# A Helical Minibinder on the Loops of an Amidohydrolase

The target was an amidohydrolase-related domain-containing protein from Alphaproteobacteria: METPVLERSQEKAQTQGVVDCDVHPAFSRPDQLLDYLPERWKSHVRDYAIRSANPLYGTLPYPRMTPGNGMRRDSWPPNGGPPASDLDFLREQLLDQCNIDYGILQPLAAGSMAFNQELGAALCAALNDWQIDKWAGPEPRLKASICISQEDAKESVAEIDRRVTDRRFAQIAMPPRTMEPCGRRRYWPIYEAAEHYGLPIGLHTSAFGYRANTPSGWTSFYLEEHYAASNSLQTVLTSMILEGVFEQFPKLKIVLVEGGFSWLPSLVWRLDREWKRMKSEVPHVKRKPSEYVRENFWYTTQPIEEPENNRHLLDILRWIGTDRLMFSTDYPHWDFDDPRYAFKVPLMPVERAAIFRDNAVALFGLQ

The starting binder had 74 residues: SKEEFYEIEKEFNRAATKAYDANFAQLRMLAKDDDAEKTPEYQRLQREMWAASDEAMDLFLQLVAMFDGGVDLR

This is the structural model for those sequences.
Amino acid sequence: METPVLERSQEKAQTQGVVDCDVHPAFSRPDQLLDYLPERWKSHVRDYAIRSANPLYGTLPYPRMTPGNGMRRDSWPPNGGPPASDLDFLREQLLDQCNIDYGILQPLAAGSMAFNQELGAALCAALNDWQIDKWAGPEPRLKASICISQEDAKESVAEIDRRVTDRRFAQIAMPPRTMEPCGRRRYWPIYEAAEHYGLPIGLHTSAFGYRANTPSGWTSFYLEEHYAASNSLQTVLTSMILEGVFEQFPKLKIVLVEGGFSWLPSLVWRLDREWKRMKSEVPHVKRKPSEYVRENFWYTTQPIEEPENNRHLLDILRWIGTDRLMFSTDYPHWDFDDPRYAFKVPLMPVERAAIFRDNAVALFGLQ
Amino acid sequence: SKEEFYEIEKEFNRAATKAYDANFAQLRMLAKDDDAEKTPEYQRLQREMWAASDEAMDLFLQLVAMFDGGVDLR
Repeated sequence: METPVLERSQEKAQTQGVVDCDVHPAFSRPDQLLDYLPERWKSHVRDYAIRSANPLYGTLPYPRMTPGNGMRRDSWPPNGGPPASDLDFLREQLLDQCNIDYGILQPLAAGSMAFNQELGAALCAALNDWQIDKWAGPEPRLKASICISQEDAKESVAEIDRRVTDRRFAQIAMPPRTMEPCGRRRYWPIYEAAEHYGLPIGLHTSAFGYRANTPSGWTSFYLEEHYAASNSLQTVLTSMILEGVFEQFPKLKIVLVEGGFSWLPSLVWRLDREWKRMKSEVPHVKRKPSEYVRENFWYTTQPIEEPENNRHLLDILRWIGTDRLMFSTDYPHWDFDDPRYAFKVPLMPVERAAIFRDNAVALFGLQ
Repeated sequence: SKEEFYEIEKEFNRAATKAYDANFAQLRMLAKDDDAEKTPEYQRLQREMWAASDEAMDLFLQLVAMFDGGVDLR
């Protein structure tokens, strides 16, 4: 018997290029970021022992970590530097082997968390220069994210203004664990700038920021923090919608990164019902919360949630809309989703093309 | 005060760096040896990493409290 048409279709789809929406570059040496800082701030960083390999304060406030800081064991470059610190090895291991057409850089170093906001702005500008100089400049498949010090909205807008004409930047990067709920007016100048330029804002689940991931405080275990990563992103979504951000900035595009997505149906069902019953409290919210969710939000897929019944996953993906999901690997971390093996459910070819490439191409203006 | 804040921040950065360096050493061992977790050196690094992480957390919470209290860092 000859090979079925479906089998040939699947083989062709497996060779299609991928957009990876969550790639974490690392410094090649502990002090590399200093090369990009003004002398005033170099002195401050040295005097206060700020580690440039993790340039915001060593960012591991959790008392328990997975062995090896959560990296893939095979991600160490041949030159002996840390995972994701060597461009040639990242080209080989990720871009070439996984057929990545574009990788969106998401630096985890967090000038955005600096208590001195002037220092935070300088660190973010340095990270933006470093991304271009070491990554997106020499490798066109890699696109940078504009790091901002969001607690200083005026300086954040100035940084966006400085970077927006460089097409190697694909989005703005912002942490979800801000000093106030992110829908509050203090952040609106950032949202105005993002909408004006048509740049998405990516909010990555991380320990970076001012607030614990739980209402009762900081967690005891990395496992708890890691699997509760969606907590901050659920509050991002709720705050932005109910504060009226999308009524004021209807074209603003938000990407929720590395926080899962299977929680969306239950949250949104509740929001719609409660909004209908309590509209008078929020007269500035003119439409059902689900309409803003549908229009203004995108989600990266890693770590893919795998229920025992694969139909449950497929129903959730289709409820969200497969046009809103974007594949990601979280390279070089231990819970890497390999695009060659990810998504164990049977996606239609159009759904696979959307999630693995076409949604991100459209959202980030690639090609 | 601003001076108090920066002295605590300096100690936080030292503790966080110590935790990071110990954890990074564990990472290098795991990259070379699947059984590294069983070795005495790995277990020593883990204790060091946990102790430094606990110290860093205490200092971090002090910094957050001072920042919420309105310390002017300019």

The site consisted mostly of target loops. The binder's first helix ran from target Y48 past R51 to W76, while its second helix returned across P63, W218 and F115. The structures and binding effects described here, however plausible, were computed and not measured.

## Along the two helices

The first candidate carried F5Y, Y42R, F60L and L61M. The predicted outcome for binding was a decline. In the starting binder, F5 and F60 had rested against target F115, F60 and L61 against W218, and Y42 had grazed G68. Losing the ring at position 60 may have loosened this packing, but the candidate could not be placed reliably, so its contacts were unknown.

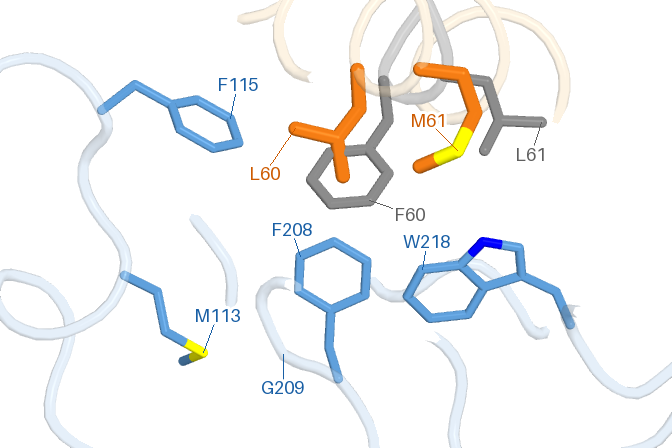
Binder replacements F60L and L61M near target F115 and W218, with old side chains gray, new ones orange and target residues blue. These views use one predicted model apiece and draw its polar contacts as dashes; the text follows the consensus of the predictions, so the two can differ.

Checked in silico, Y6V, L27I and S53Y looked like a severe downgrade. Binder Y6 had lain against target H44 and Y48 and hydrogen-bonded to N116, a job for which valine lacks both reach and a hydroxyl. Binder L27 had met target G68 and W76, and the small S53 had met P63. No dependable complex emerged to show which replacement mattered.

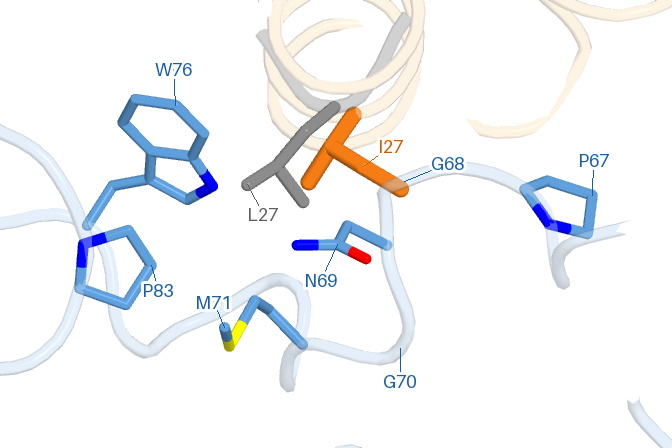
L27I, overlaid on the working design's pose, near target G68, N69 and W76.

Were F12M, M49I, F67E and L73F adopted, the target was predicted to be held far more weakly. Binder F12 and M49 had made little contact, whereas F67 had touched target F115, M179 and Y210, and L73 had touched F115 and N116. A carboxylate is costly to bury among nonpolar neighbors, which made F67E a suspect, although the new arrangement was unresolved.

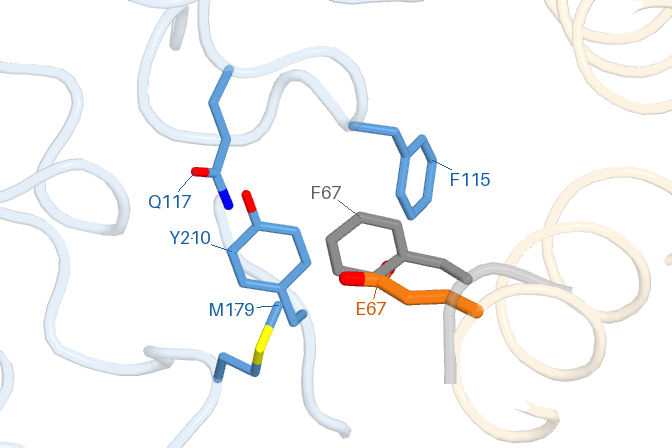
F67E, overlaid on the working design's pose, near target F115, M179 and Y210.

Adding F5I, A16F and D54M was expected to make binding much weaker. The set removed binder F5's ring from target F115 and the charge that paired D54 with target R64. It also added bulk at binder position 16, which had no steady partner. Without a trustworthy model of the complex, the cause stayed open.

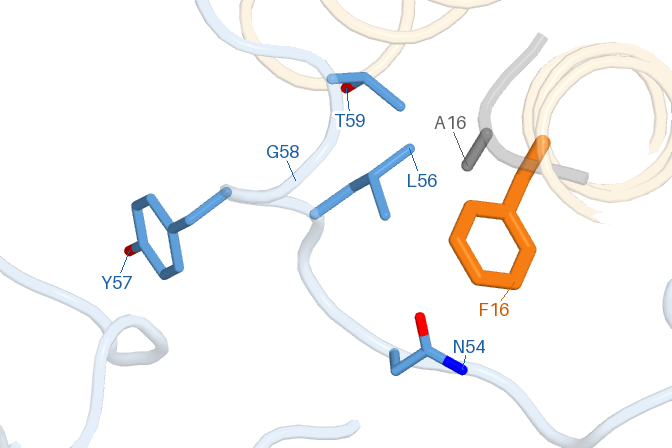
A16F beside target N54, Y57 and G58.

Set against the working design, Y6H, N13D, F24M and L63Y came out far worse in prediction. Binder Y6, F24 and L63 had adjoined target Y48, W76 and F115, respectively. Binder N13 had hydrogen-bonded to the backbone of target Y48, and aspartate lacks asparagine's side-chain donor. That offered one possible explanation, but the candidate's placement was uncertain.

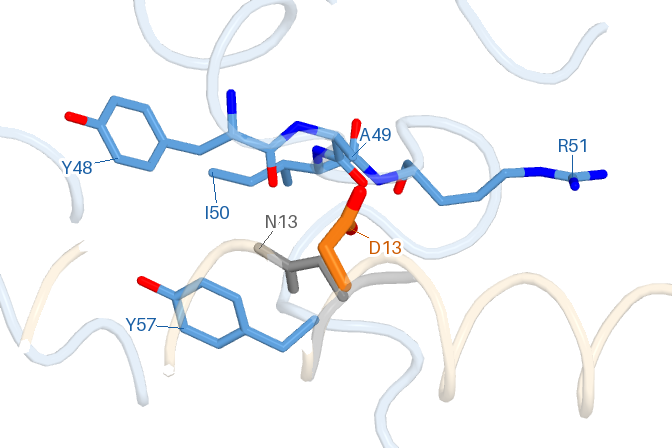
N13D, overlaid on the working design's pose, near target Y48, A49 and I50.

Given F12Q, D21W, Y42F and F60N, the next candidate was expected to fall far short of the working design. Its binding geometry could not be established. Binder F12 and Y42 had been peripheral, so the likelier costs were removing D21's salt bridge to target R51 and offering a polar amide to the rings of target F115 and W218. The starting sequence remained the working design.

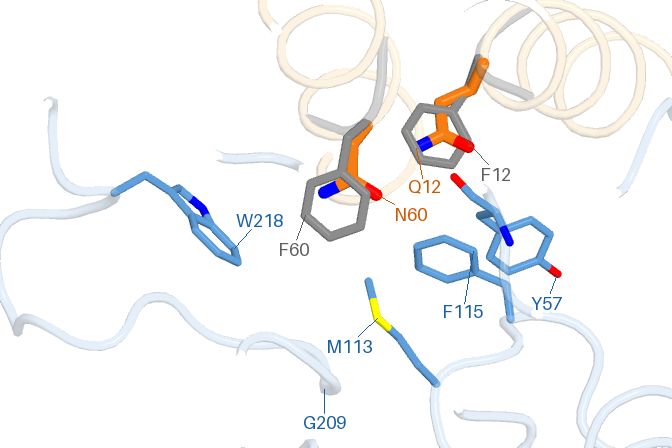
F60N and F12Q, overlaid on the working design's pose, with target Y57, F115 and W218.

## The aromatic patches at W76, F115 and W218

The replacements L27A, M57H and F67H were made together. The predicted outcome was an improvement, and this became the working design. Binder A27 kept target G68 and W76 and added N69. Binder H57 stayed on target W218 while trading P61 for Y62, and H67 kept F115 and M179 but left Y210. Elsewhere, binder N23 gained target M65. Histidine's flat, polar ring may have suited partly exposed aromatic surfaces, though no single replacement could be credited.

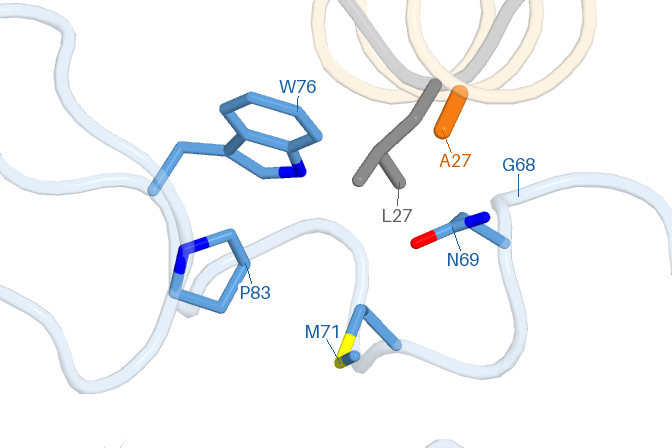
L27A beside target G68, N69 and W76.

In silico, F5Q, R28Y and F60M looked like a large step backward. Binder Q5 only brushed target F115. Binder Y28 stayed on target W76 but lost arginine's hydrogen bond to the G80 backbone, while M60 still reached F115 and W218. Unchanged binder residues suffered too: Y6 lost target H44 and N116, and N13 lost its bond to Y48. This suggested that the first helix had become less well seated.

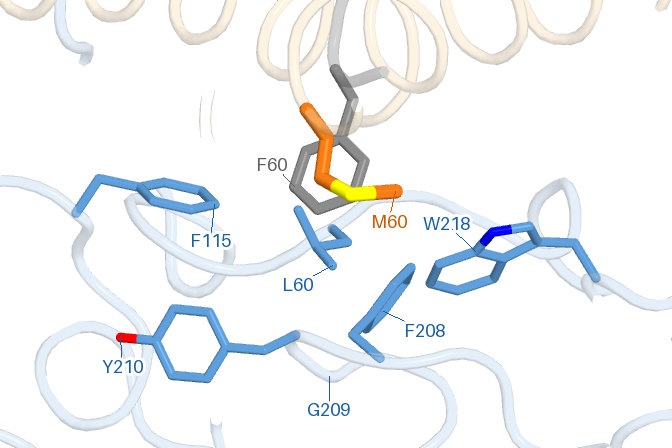
F60M beside target F115, F208 and W218.

## The stretch from R51 to R73

With T17A, Y20F, M49N and D54E adopted, the target was predicted to be held more tightly, and all were carried forward. The binder shifted on the site. Its Y20 had made only glancing contacts, but F20 settled against target A53, N54 and Y57, perhaps helped by having no hydroxyl to bury. Binder A17 kept target R51, N49 moved from M65 to P63, and E54 grazed P61, where D54 had by then lacked a steady partner.

Binder N23 exchanged target M65 and T66 for packing and a hydrogen bond with Y57. Binder Q26 gained a bond to target N69, and A27 left G68. The benefit may have come from this wider rearrangement.

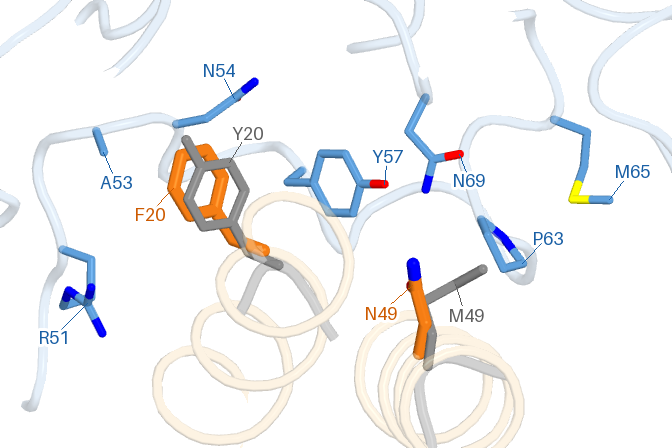
Y20F and M49N with target A53, N54, Y57, P63 and M65.

Introducing F20Y, L30A and H57F was expected to weaken binding. In the working design, binder H57 had hydrogen-bonded to the backbone of target T59 and, through its own backbone, to G58. Phenylalanine lay against target P61, Y62 and W218 but made neither bond. Binder Y20 moved to target G58 and T59, and N23 lost Y57. New contacts, including a backbone bond from binder A30 to target R73, apparently did not compensate.

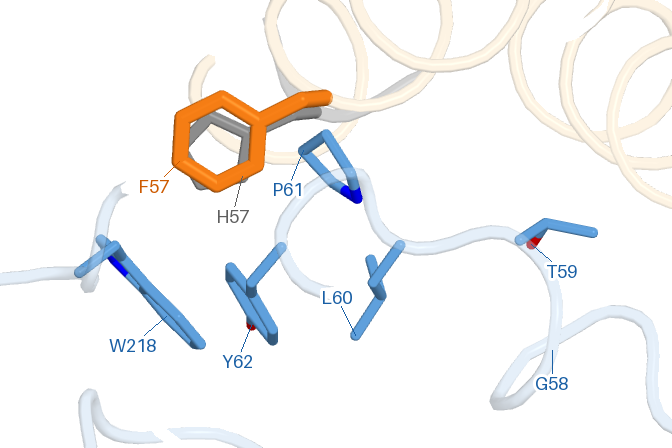
H57F beside target G58, T59, P61, Y62 and W218.

Compared with the working design, A17L, D21N, A31Q and A56H were computed to be far worse. The binder's alanines had fitted against the target: A17 at R51, A31 at R73 and W76, and A56 at G58. Larger side chains may have crowded these spots, while D21N removed the charge facing target R51. No reliable structure was available to test either reading.

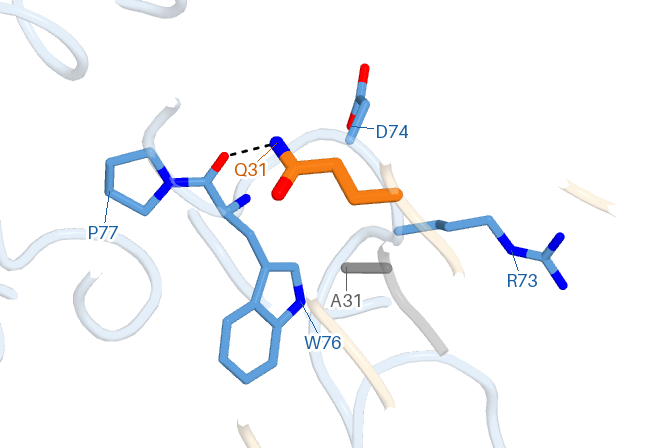
A31Q beside target R73 and W76.

## Around I50, P63 and N69

Given E9Y, F24M and Q46F, the candidate was expected to surpass the working design, and it took over that role. Binder E9 had only skimmed target F115, whereas Y9 lay against I50. Binder F46 turned glutamine's faint contact with target P63 and M65 into full packing. The flexible M24 kept target W76 and exchanged P82 for M71, while binder Q26 lost its bond to N69. Better nonpolar coverage plausibly explained the gain. F24M had also appeared in a rejected set, a reminder that a group's outcome did not judge each member.

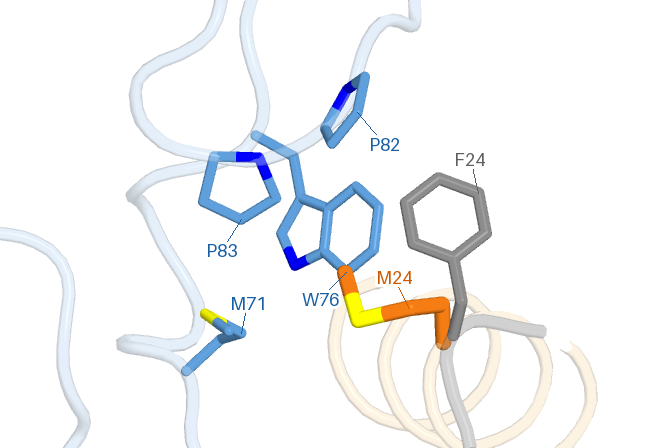
F24M beside target M71, W76 and P82.

The binder next received N13F, N23W and H67L. The predicted outcome was a steep decline. Binder N13 had hydrogen-bonded to the target's Y48 backbone, N23 to both backbone and side chain of N69, and H67 had rested on F115 and M179. Bulky rings probably could not reproduce the small amides' bonds, although no credible bound arrangement was found.

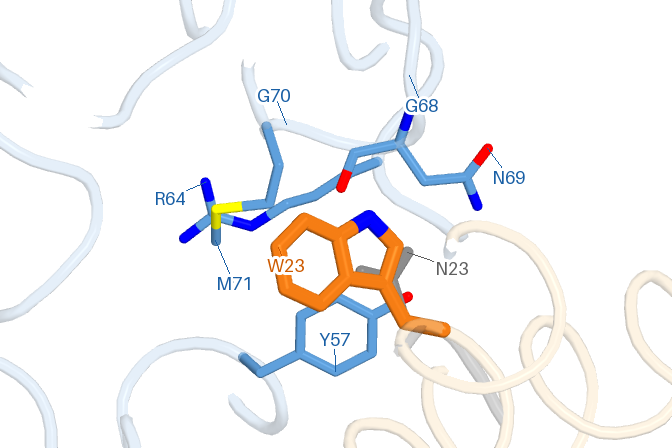
N23W, overlaid on the working design's pose, near target Y57, G68 and N69.

## The whole interface

The best design combined L27A, M57H and F67H with T17A, Y20F, M49N and D54E, followed by E9Y, F24M and Q46F. It was predicted to bind far better than the start, and its interface was modelled with confidence.

Its sequence was: SKEEFYEIYKEFNRAAAKAFDANMAQARMLAKDDDAEKTPEYQRLFRENWAASEEAHDLFLQLVAMHDGGVDLR

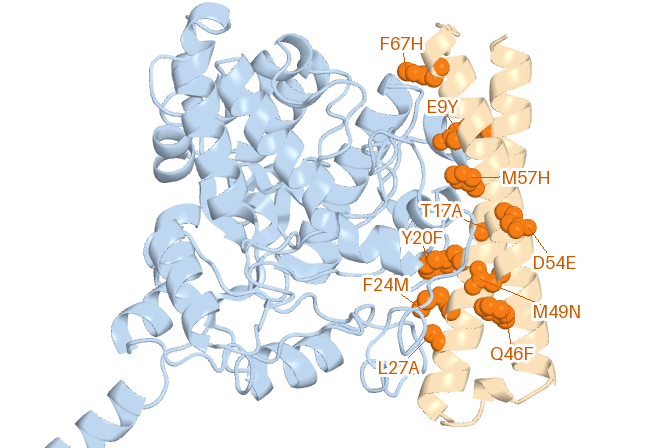
The final complex, with the target pale blue, the binder pale orange and side chains that differ from the start as orange spheres.

The predictions favored nonpolar cover for the target's rings: binder F5, F60, L63 and V64 around F115, F60 and L61 on W218, Y6 on Y48, and M24 on W76. Aromatic binder residues also suited position 9 beside target I50, position 20 beside N54, and position 46 beside P63 and M65.

Between these patches, they favored specific polar partners. Binder N13, N23, R28 and H57 hydrogen-bonded to the target's backbone, and histidine also suited position 67. Binder D21, D34 and D68 paired with target R51, R73 and R211, respectively. Alanine fitted the close approaches at binder positions 17, 27, 31 and 56.

The predictions disfavored sets that replaced binder F5, Y6 or F60, neutralized D21, put a negative charge at 67, enlarged the close-fitting alanines or removed the hydrogen-bonding side chains. Because every replacement came in a group, these preferences were inferences from combinations.